How does a nanobody grip a surface where nonpolar side chains lie among acidic and basic ones? Covering the nonpolar parts is favorable, but each polar group that loses its water needs a new partner. This is the problem posed by a patch of strands and loops on the small subunit of nitrite reductase [NAD(P)H] from Gammaproteobacteria.

Target sequence: MTTTTNKAWRTICKATELVKDSGISALIANSAGEDEQIAIFHIPNSEEKIYAVGNYDPIGQANVLYRGLVGCIDDEPVVSSPLYKQHYSLKTGRCLQEDQTIAVYDIRIENEQVQLFY

Starting nanobody: EVQLVESGGGLVKPGGSLRLSCAASGFTVGSGQDFWFRQAPGKEREFVSAILWAGRTYYADSVKGRFTISRDNAKNSLYLQMNSLRAEDTAVYYCVTQEYRDGRPYNYWGQGTLVTVSS

A model of the two together, with the target as the first chain:
């Protein structure tokens, strides 16, 4: 196994696999070689249009955020946990109700590919 | 064990500038997202700014263009440069740092530093 510390844009899936106003999950290998589950949301009517966050809900203690409901609160795109309805900012990862955060990743669509920077 | 210490608060006139610092010990700043929040007297705590792990920054609309968040990993510190200060910026400012370990985020809050903007 080769451990790398170089971050790069890496293709996760084709853009056709995105679901409008909903989440999909993906598994990535982080810089330490550990698997991380991420949630990817395609929200075409939002400023940045596509968002990637950690799939782990720290309040619900489970990898479920890809199943969360997307929404907008005070012009900020959020995902609501399916377990306890906490709202997490898709931009910053902050919870709007409690002193918790989730991971956030840079993501883009390039040449019909969904790419994550990790 | 983990400690965050804010500094740089104080009394300043409208239009003035302050630079807040947040020095961390017991963990490494920049392994996750870091934030500044503030709480004005009688109000709920509100988001001010975030800097993401890869360096991308976000700001509340009320401070955009006037405040700049930054991070110095060599000094294990988070900063907030505040320019063109207004009376409504009066608040206790908190740094918040995220430590990512074992596949999970853990948040640490500083004790706060008071910024007063008054004539």
């Amino acid at each position: 196994m080769t451990t790398t510390t170089n971050k790069a844009w890496r293709t996760i899936c084709k853009a056709t696999e995105l679901v409008k106003d909903s989440g999909i999950s993906a598994l990535i290998a982080n810089s330490a070689g550990e698997d991380e589950q991420i949630a990817i949301f395609h929200i075409p009517n939002s400023e940045e249009k596509i968002y990637a966050v950690g799939n782990y809900d720290p309040i619900g203690q489970a990898n479920v955020l890809y199943r969360g409901l997307v929404g907008c609160i005070d012009d900020e795109p959020v995902v609501s946990s399916p377990l306890y309805k906490q709202h997490y900012s898709l931009k910053t990862g902050r919870c709007l109700q409690e002193d918790q955060t989730i991971a956030v990743y840079d993501i883009r669509i390039e040449n019909e590919q969904v790419q994550l920077f990790y | 064990e983990v400690q965050l210490v804010e500094s740089g608060g104080g009394l300043v006139k409208p239009g003035g500038s302050l630079r807040l610092s947040c020095a961390a010990s017991g963990f490494t700043v920049g392994s996750g997202q870091d934030f500044w929040f503030r709480q004005a007297p009688g109000k709920e705590r509100e988001f001010v700014s975030a800097i993401l792990w890869a360096g991308r920054t976000y700001y509340a609309d009320s401070v955009k263009g006037r405040f700049t968040i930054s991070r110095d990993n060599a000094k294990n510190s988070l900063y907030l440069q505040m320019n063109s200060l207004r009376a409504e910026d009066t608040a206790v400012y908190y740094c918040v740092t995220q430590e990512y370990r074992d596949g999970r985020p853990y948040n640490y809050w500083g004790q706060g530093t008071l910024v007063t903007v008054s004539s």

All structures here are computed, and each verdict comes from a predicted interface score, not a measured affinity. Numbering runs sequentially along each chain rather than by an antibody scheme. Each mutant is made from, and compared with, the best design so far, called the incumbent.

Q: The starting nanobody has no reliable placement on the target, so its contacts are unknown. What does R104W, in CDR3, do?

A: The mutant scores below the start and is dropped. It trades a positive charge for a bulky aromatic group, but its placement is also uncertain, so no contact explains the result.

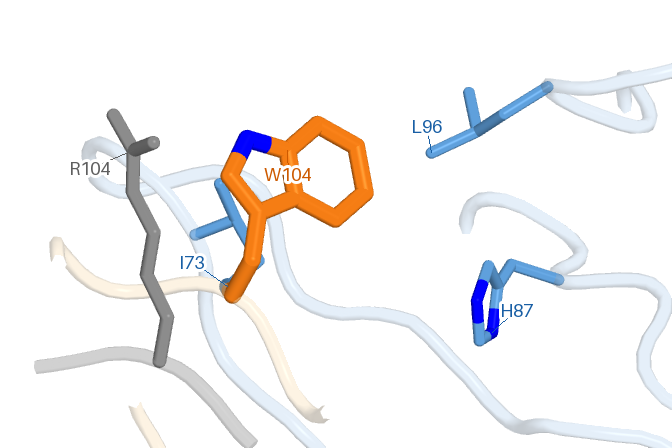
R104W, with the old binder overlaid on the new pose, shows the old side chain in gray, the new in orange, and target Ile73, His87 and Leu96 in blue. In every panel, a dashed line is a polar contact in that particular model; a bond that most other predictions lack is treated as absent in the text.

Q: F35W enlarges an aromatic CDR1 residue whose partners are likewise unknown. How does it fare?

A: It comes out behind in the prediction. The binder still finds no dependable position, leaving the cause open.

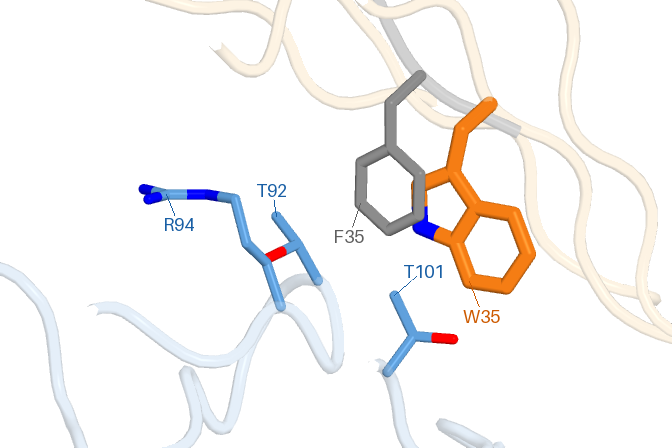
F35W is shown with target Thr92, Arg94 and Thr101.

Q: Q33Y replaces a flexible CDR1 amide, also without assigned contacts, with a phenol ring. What follows?

A: The mutant is predicted to bind worse, and the start remains the incumbent. Neither model is firm enough to say why.

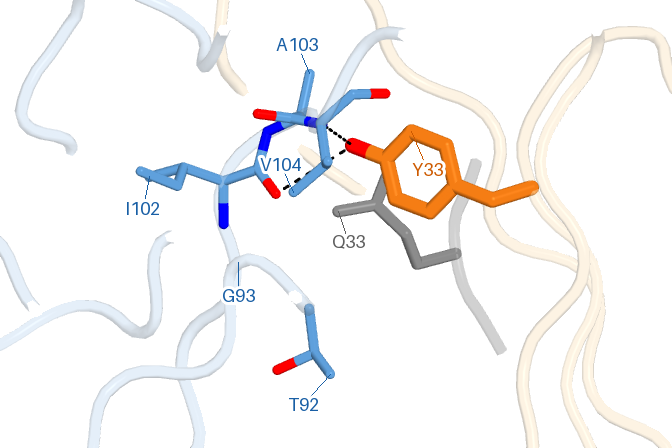
Q33Y is shown with target Thr92, Gly93, Ile102, Ala103 and Val104.

Q: G103A+N107P alters two CDR3 residues with no established partners. How does the pair compare?

A: It scores far above the start and becomes the incumbent. The binder now adopts a credible pose, with its Ala103 against target Glu36 and its Pro107 grazing target Thr101. Removing glycine and adding proline both restrict a backbone, so the loop may be better organized, though neither change can be credited alone.

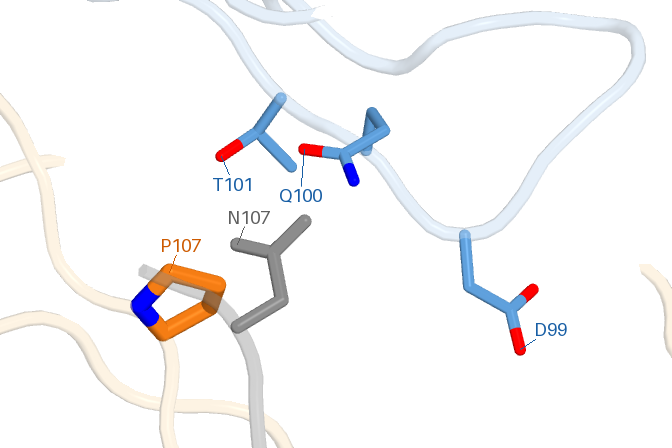
N107P is shown with target Asp99, Gln100 and Thr101.

Q: Binder Gln33 hydrogen-bonds to the backbone of target Thr92 and Ile102 and touches Val104, while binder Trp53, in CDR2, rests on target Lys7 and Phe117. What comes of Q33N+W53L?

A: The pair is inferior by the score. Asn33 keeps only the Thr92 bond, and Leu53 meets target Tyr105 instead. Binder Gln98 and Tyr100 gain hydrogen bonds, but binder Phe35 leaves target Arg94. The smaller side chains may lack reach, though their effects cannot be separated.

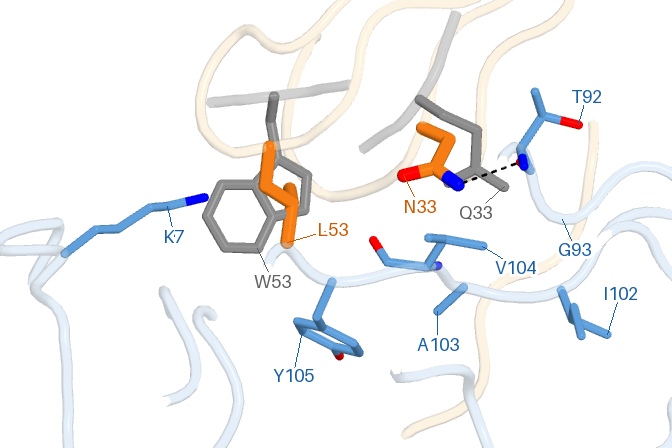
Q33N+W53L is shown with target Lys7, Thr92, Ile102, Val104 and Tyr105.

Q: Suppose the same glutamine, bonded to the target backbone, is replaced alone. How does Q33F do?

A: It is predicted to bind far worse, and the pose becomes unreliable. A phenyl ring cannot supply the amide's hydrogen bonds, which probably help locate CDR1.

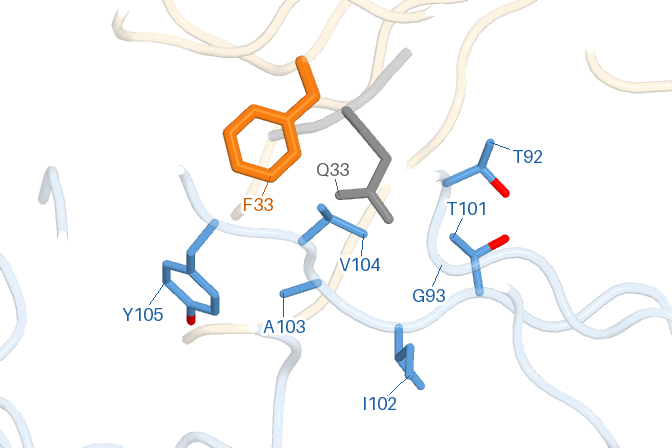
Q33F is shown with target Thr92, Gly93 and Thr101 through Tyr105.

Q: Binder Pro105, in CDR3, lies against target Ile102 and Ala103. What is the effect of P105A?

A: The mutant comes out far ahead in the prediction and is carried forward. Ala105 keeps the same partners, and the differences appear elsewhere. Binder Leu52 now contacts target Asp106, to which the backbone of binder Trp53 gains a hydrogen bond. Binder Gln33 settles against target Thr92 but loses its Ile102 bond, and binder Phe35 and Ala50 lose contacts. Removing the proline ring may let the whole nanobody seat differently.

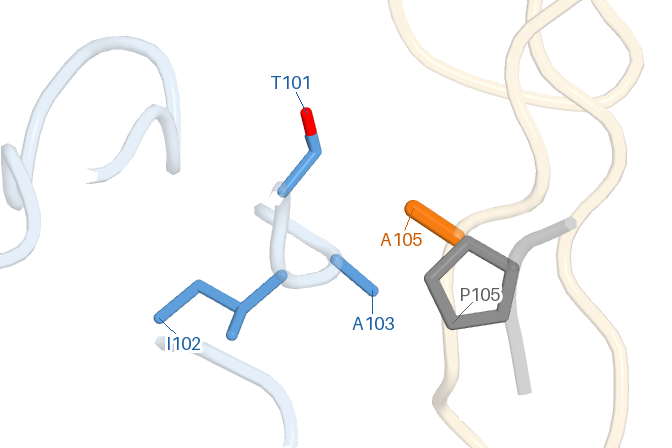
P105A is shown with target Thr101, Ile102 and Ala103.

Q: The backbone of binder Asp102 hydrogen-bonds to target Glu36, and binder Ala105 touches target Ile102 and Ala103. What happens with D102H+A105I?

A: This mutant scores far below the incumbent, and its placement can no longer be trusted. Branched isoleucine may crowd a close contact, or histidine may disturb CDR3; either change could be responsible.

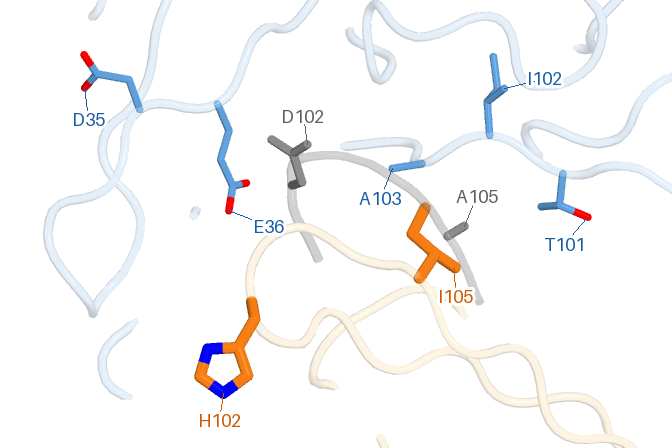
D102H+A105I, overlaid on the earlier design's pose, is shown with target Asp35, Glu36, Thr101, Ile102 and Ala103.

Q: Binder Ala54, in CDR2, sits against target Asp106 and Phe117 and bonds to Asp106 through its backbone. How does A54N compare?

A: It is far inferior by the score and has no settled pose. A plausible reason is that an amide beside the phenyl ring gives up water without finding a partner.

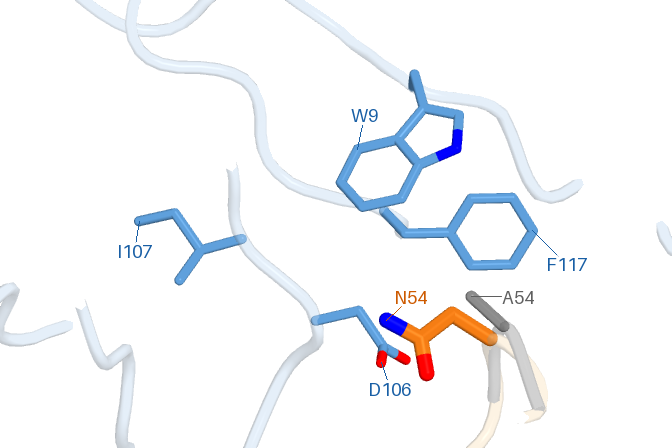
A54N, overlaid on the earlier design's pose, is shown with target Trp9, Asp106, Ile107 and Phe117.

Q: Binder Gln33 touches target Thr92. Binder Trp53 contacts target Lys7, Tyr105, Phe117 and Tyr118, and its backbone bonds to Asp106. What does Q33Y+W53Y do?

A: It falls far behind in the prediction. Tyr33 moves to target Val104, and Tyr53 keeps only Lys7 and Phe117, although binder Gln98 gains a bond to target Thr101. Both changes may contribute, and the earlier single mutants cast suspicion on a ring at position 33.

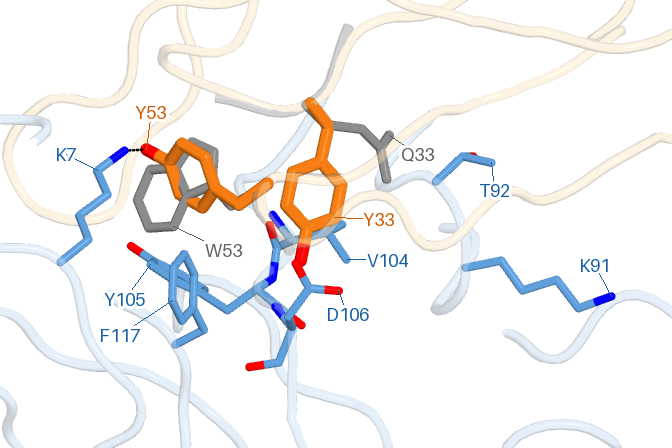
Q33Y+W53Y is shown with target Lys7, Thr92, Val104, Tyr105, Asp106 and Phe117.

Q: Binder Arg101, in CDR3, only brushes target Glu36. What follows from R101N?

A: The mutant is predicted to bind much worse. Asn101 touches and hydrogen-bonds to target Ser31, and the pose shifts. Binder Gln33 trades its Thr92 packing for bonds to the target backbone, while binder Trp53 loses target Tyr105 and the Asp106 bond. Despite its slight contact, arginine may help maintain the binder's orientation.

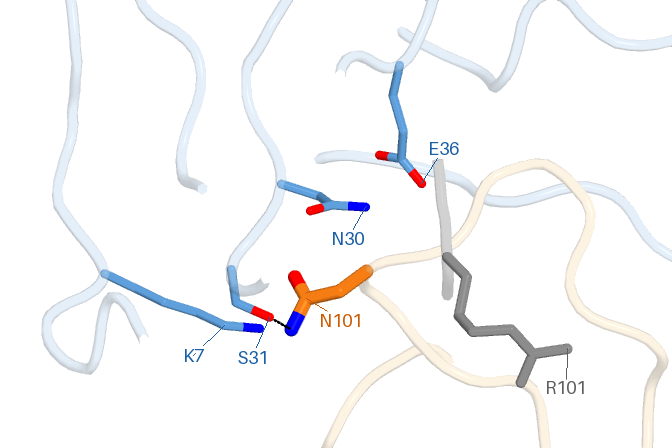
R101N, with the old binder overlaid on the new pose, is shown with target Lys7, Asn30, Ser31 and Glu36.

Q: Binder Leu52, in CDR2, leans on target Asp106. How does L52N, a polar residue of similar size, fare?

A: It scores below the incumbent. Asn52 hydrogen-bonds to Asp106, but the backbones of binder Trp53 and Ala54 stop doing so. The new bond apparently displaces a better arrangement, and added contacts at binder Ala50 and Gln98 do not compensate.

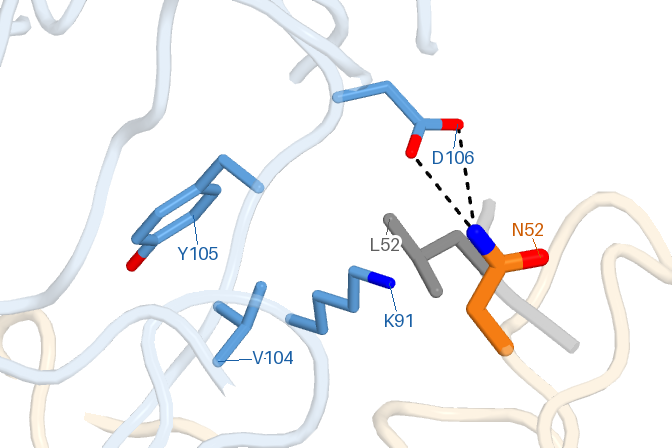
L52N is shown with target Lys91, Val104, Tyr105 and Asp106.

Q: Binder Trp53 spreads across target Lys7, Tyr105, Phe117 and Tyr118. What is the result of W53Q?

A: The mutant is superior by the score and becomes the incumbent. Gln53 gives up the tyrosines but keeps Lys7, Phe117 and its backbone bond to target Asp106. It adds a hydrogen bond to the backbone of target Val104, and the backbone of binder Ser31 gains one to Lys7. Satisfying these polar groups seems to outweigh broad aromatic coverage.

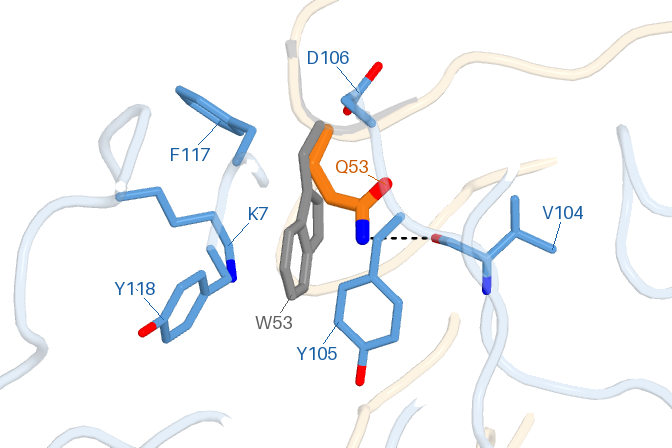
W53Q is shown with target Lys7, Val104, Tyr105, Asp106, Phe117 and Tyr118.

Q: Binder Arg104, in CDR3, lies against target Tyr56. What does R104S do?

A: It comes out behind in the prediction. Serine hardly reaches target Tyr56 and Ala103, and binder Ala105 loses contact with the latter. Binder Asp102 now sits near target Glu34 and Glu36, suggesting repulsion that arginine helps avoid.

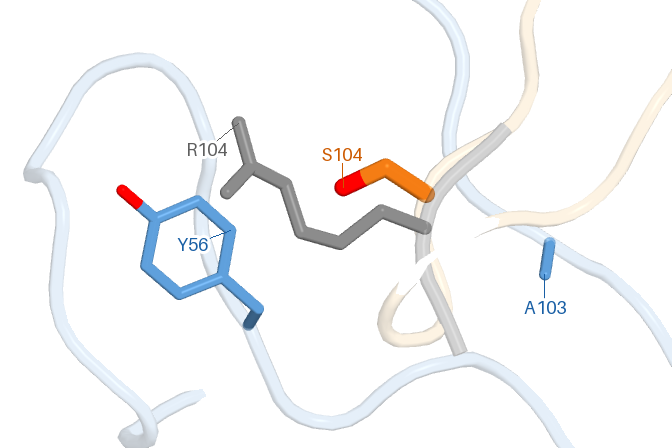
R104S is shown with target Tyr56 and Ala103.

Q: R104M offers the same target tyrosine a long, uncharged side chain. How does it rank?

A: It is predicted to bind worse than the incumbent. Methionine preserves the Tyr56 contact, yet binder Asp102 again approaches the target glutamates, and binder Gln33 and Ala105 each lose some packing. Length without charge appears insufficient.

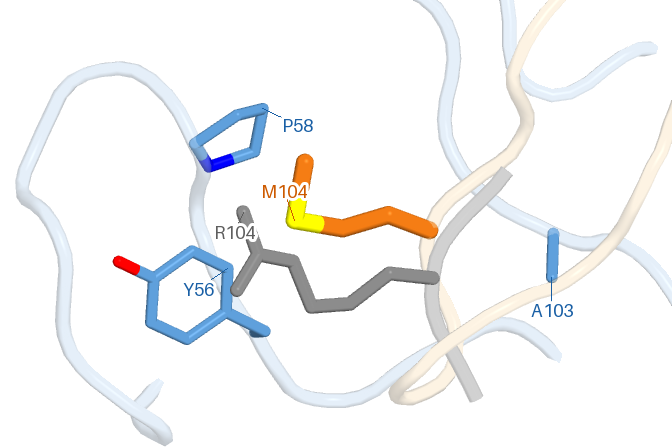
R104M is shown with target Tyr56, Pro58 and Ala103.

Q: A54L puts a larger nonpolar group where binder Ala54 meets target Asp106 and Phe117. What happens?

A: The mutant scores about level with the incumbent, which stays. Leu54 keeps those contacts and reaches target Trp9, but binder Gln53 loses target Lys7, Phe117 and its Asp106 bond. Gain and loss seem to cancel.

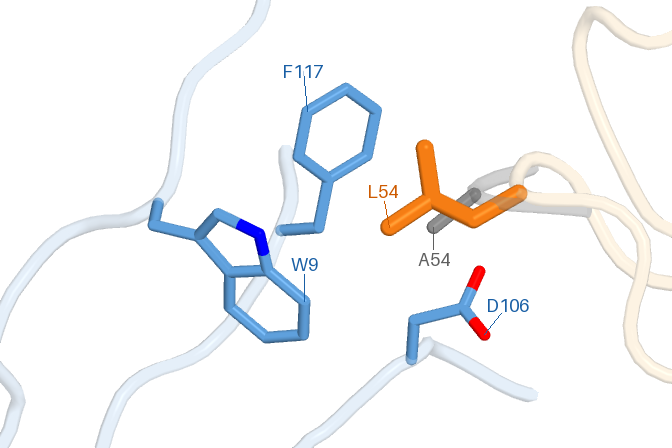
A54L is shown with target Trp9, Asp106 and Phe117.

Q: Binder Ala103 hydrogen-bonds through its backbone to target Glu36. How does A103V compare?

A: It is inferior by the score. Val103 touches target Glu36 and Gly54, and its backbone now bonds to that of target Ala103 instead. Binder Asp102 nears Glu36, while binder Gln53 and Ala105 lose some packing. The branched side chain probably pushes CDR3 into a less favorable position.

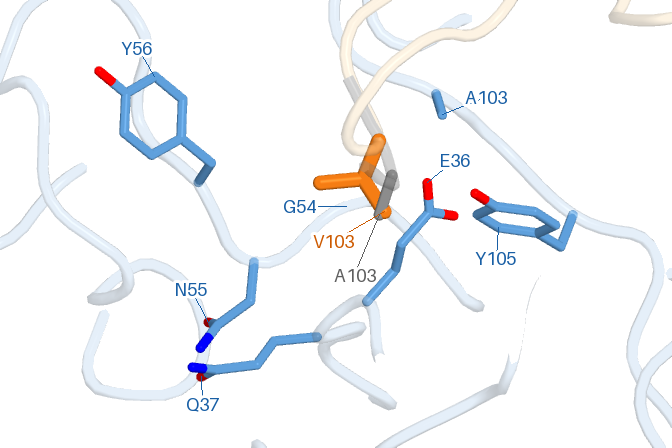
A103V is shown with target Glu36, Gly54, Tyr56 and Ala103.

Q: Binder Tyr58, in CDR2, rests on target Lys91. What comes of Y58P?

A: The mutant scores far below the incumbent. Pro58 makes no lasting target contact, and binder Gln53 loses its bond to target Val104. Proline removes the aromatic face and a backbone hydrogen-bond donor, so it may also distort CDR2.

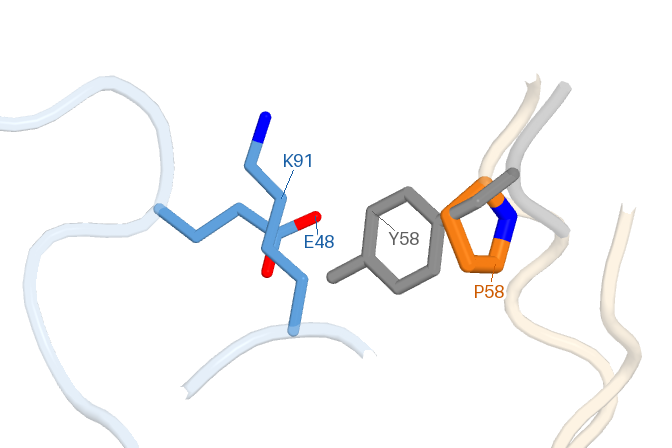
Y58P is shown with target Glu48 and Lys91.

Q: R104K exchanges the binder arginine beside target Tyr56 for another basic residue. How does it fare?

A: It is roughly tied in the prediction, and arginine is retained. Lys104 keeps the Tyr56 contact, though binder Ser31 loses its bond to target Lys7. No new approach between acidic groups appears, which supports a role for positive charge here.

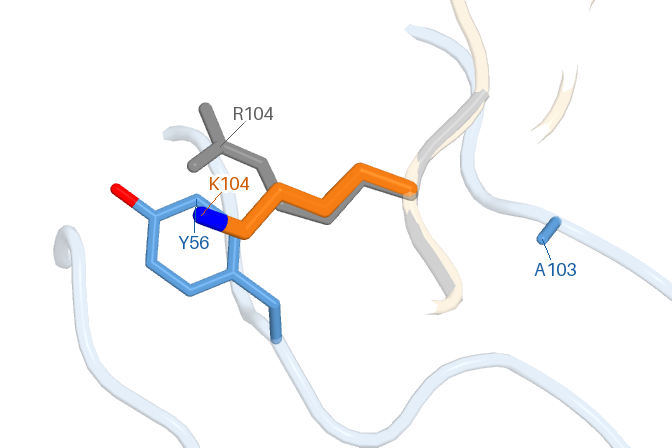
R104K is shown with target Tyr56 and Ala103.

The best design overall carries W53Q+G103A+P105A+N107P. It has a confidently modelled interface and is predicted to bind far better than the start.

Final nanobody: EVQLVESGGGLVKPGGSLRLSCAASGFTVGSGQDFWFRQAPGKEREFVSAILQAGRTYYADSVKGRFTISRDNAKNSLYLQMNSLRAEDTAVYYCVTQEYRDARAYPYWGQGTLVTVSS

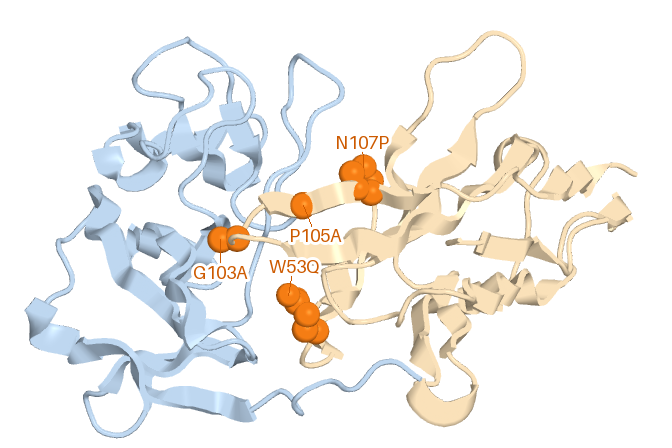
The final complex shows the target in pale blue and the binder in pale orange, with side chains that differ from the start as orange spheres.

The predictions favor a binder that pairs hydrogen bonds to the target's backbone with close packing. Glutamine suits binder positions 33 and 53, reaching the backbone of target Lys91 and Val104 respectively. Nonpolar Leu52 and Ala54 fit around target Asp106, which bonds to the CDR2 backbone; leucine is also tolerated at 54. Binder Tyr58 supplies an aromatic face for target Lys91.

In CDR3, they favor Arg101, small alanines at 103 and 105, and a long, positive side chain at 104 beside target Tyr56. Pro107 belongs to this arrangement but is never tested alone. Other modelled contacts go unvaried: binder Tyr100 lies along target Ala103 to Tyr105, framework Phe37 and Phe47 cover target Arg94, and binder Arg45 and Arg56 form salt bridges with target Asp99 and Glu48 respectively.

The predictions argue against aromatic rings at binder position 33, asparagine at 52, 54 or 101, proline at 58 or 105, valine at 103, and loss of the charge at 104.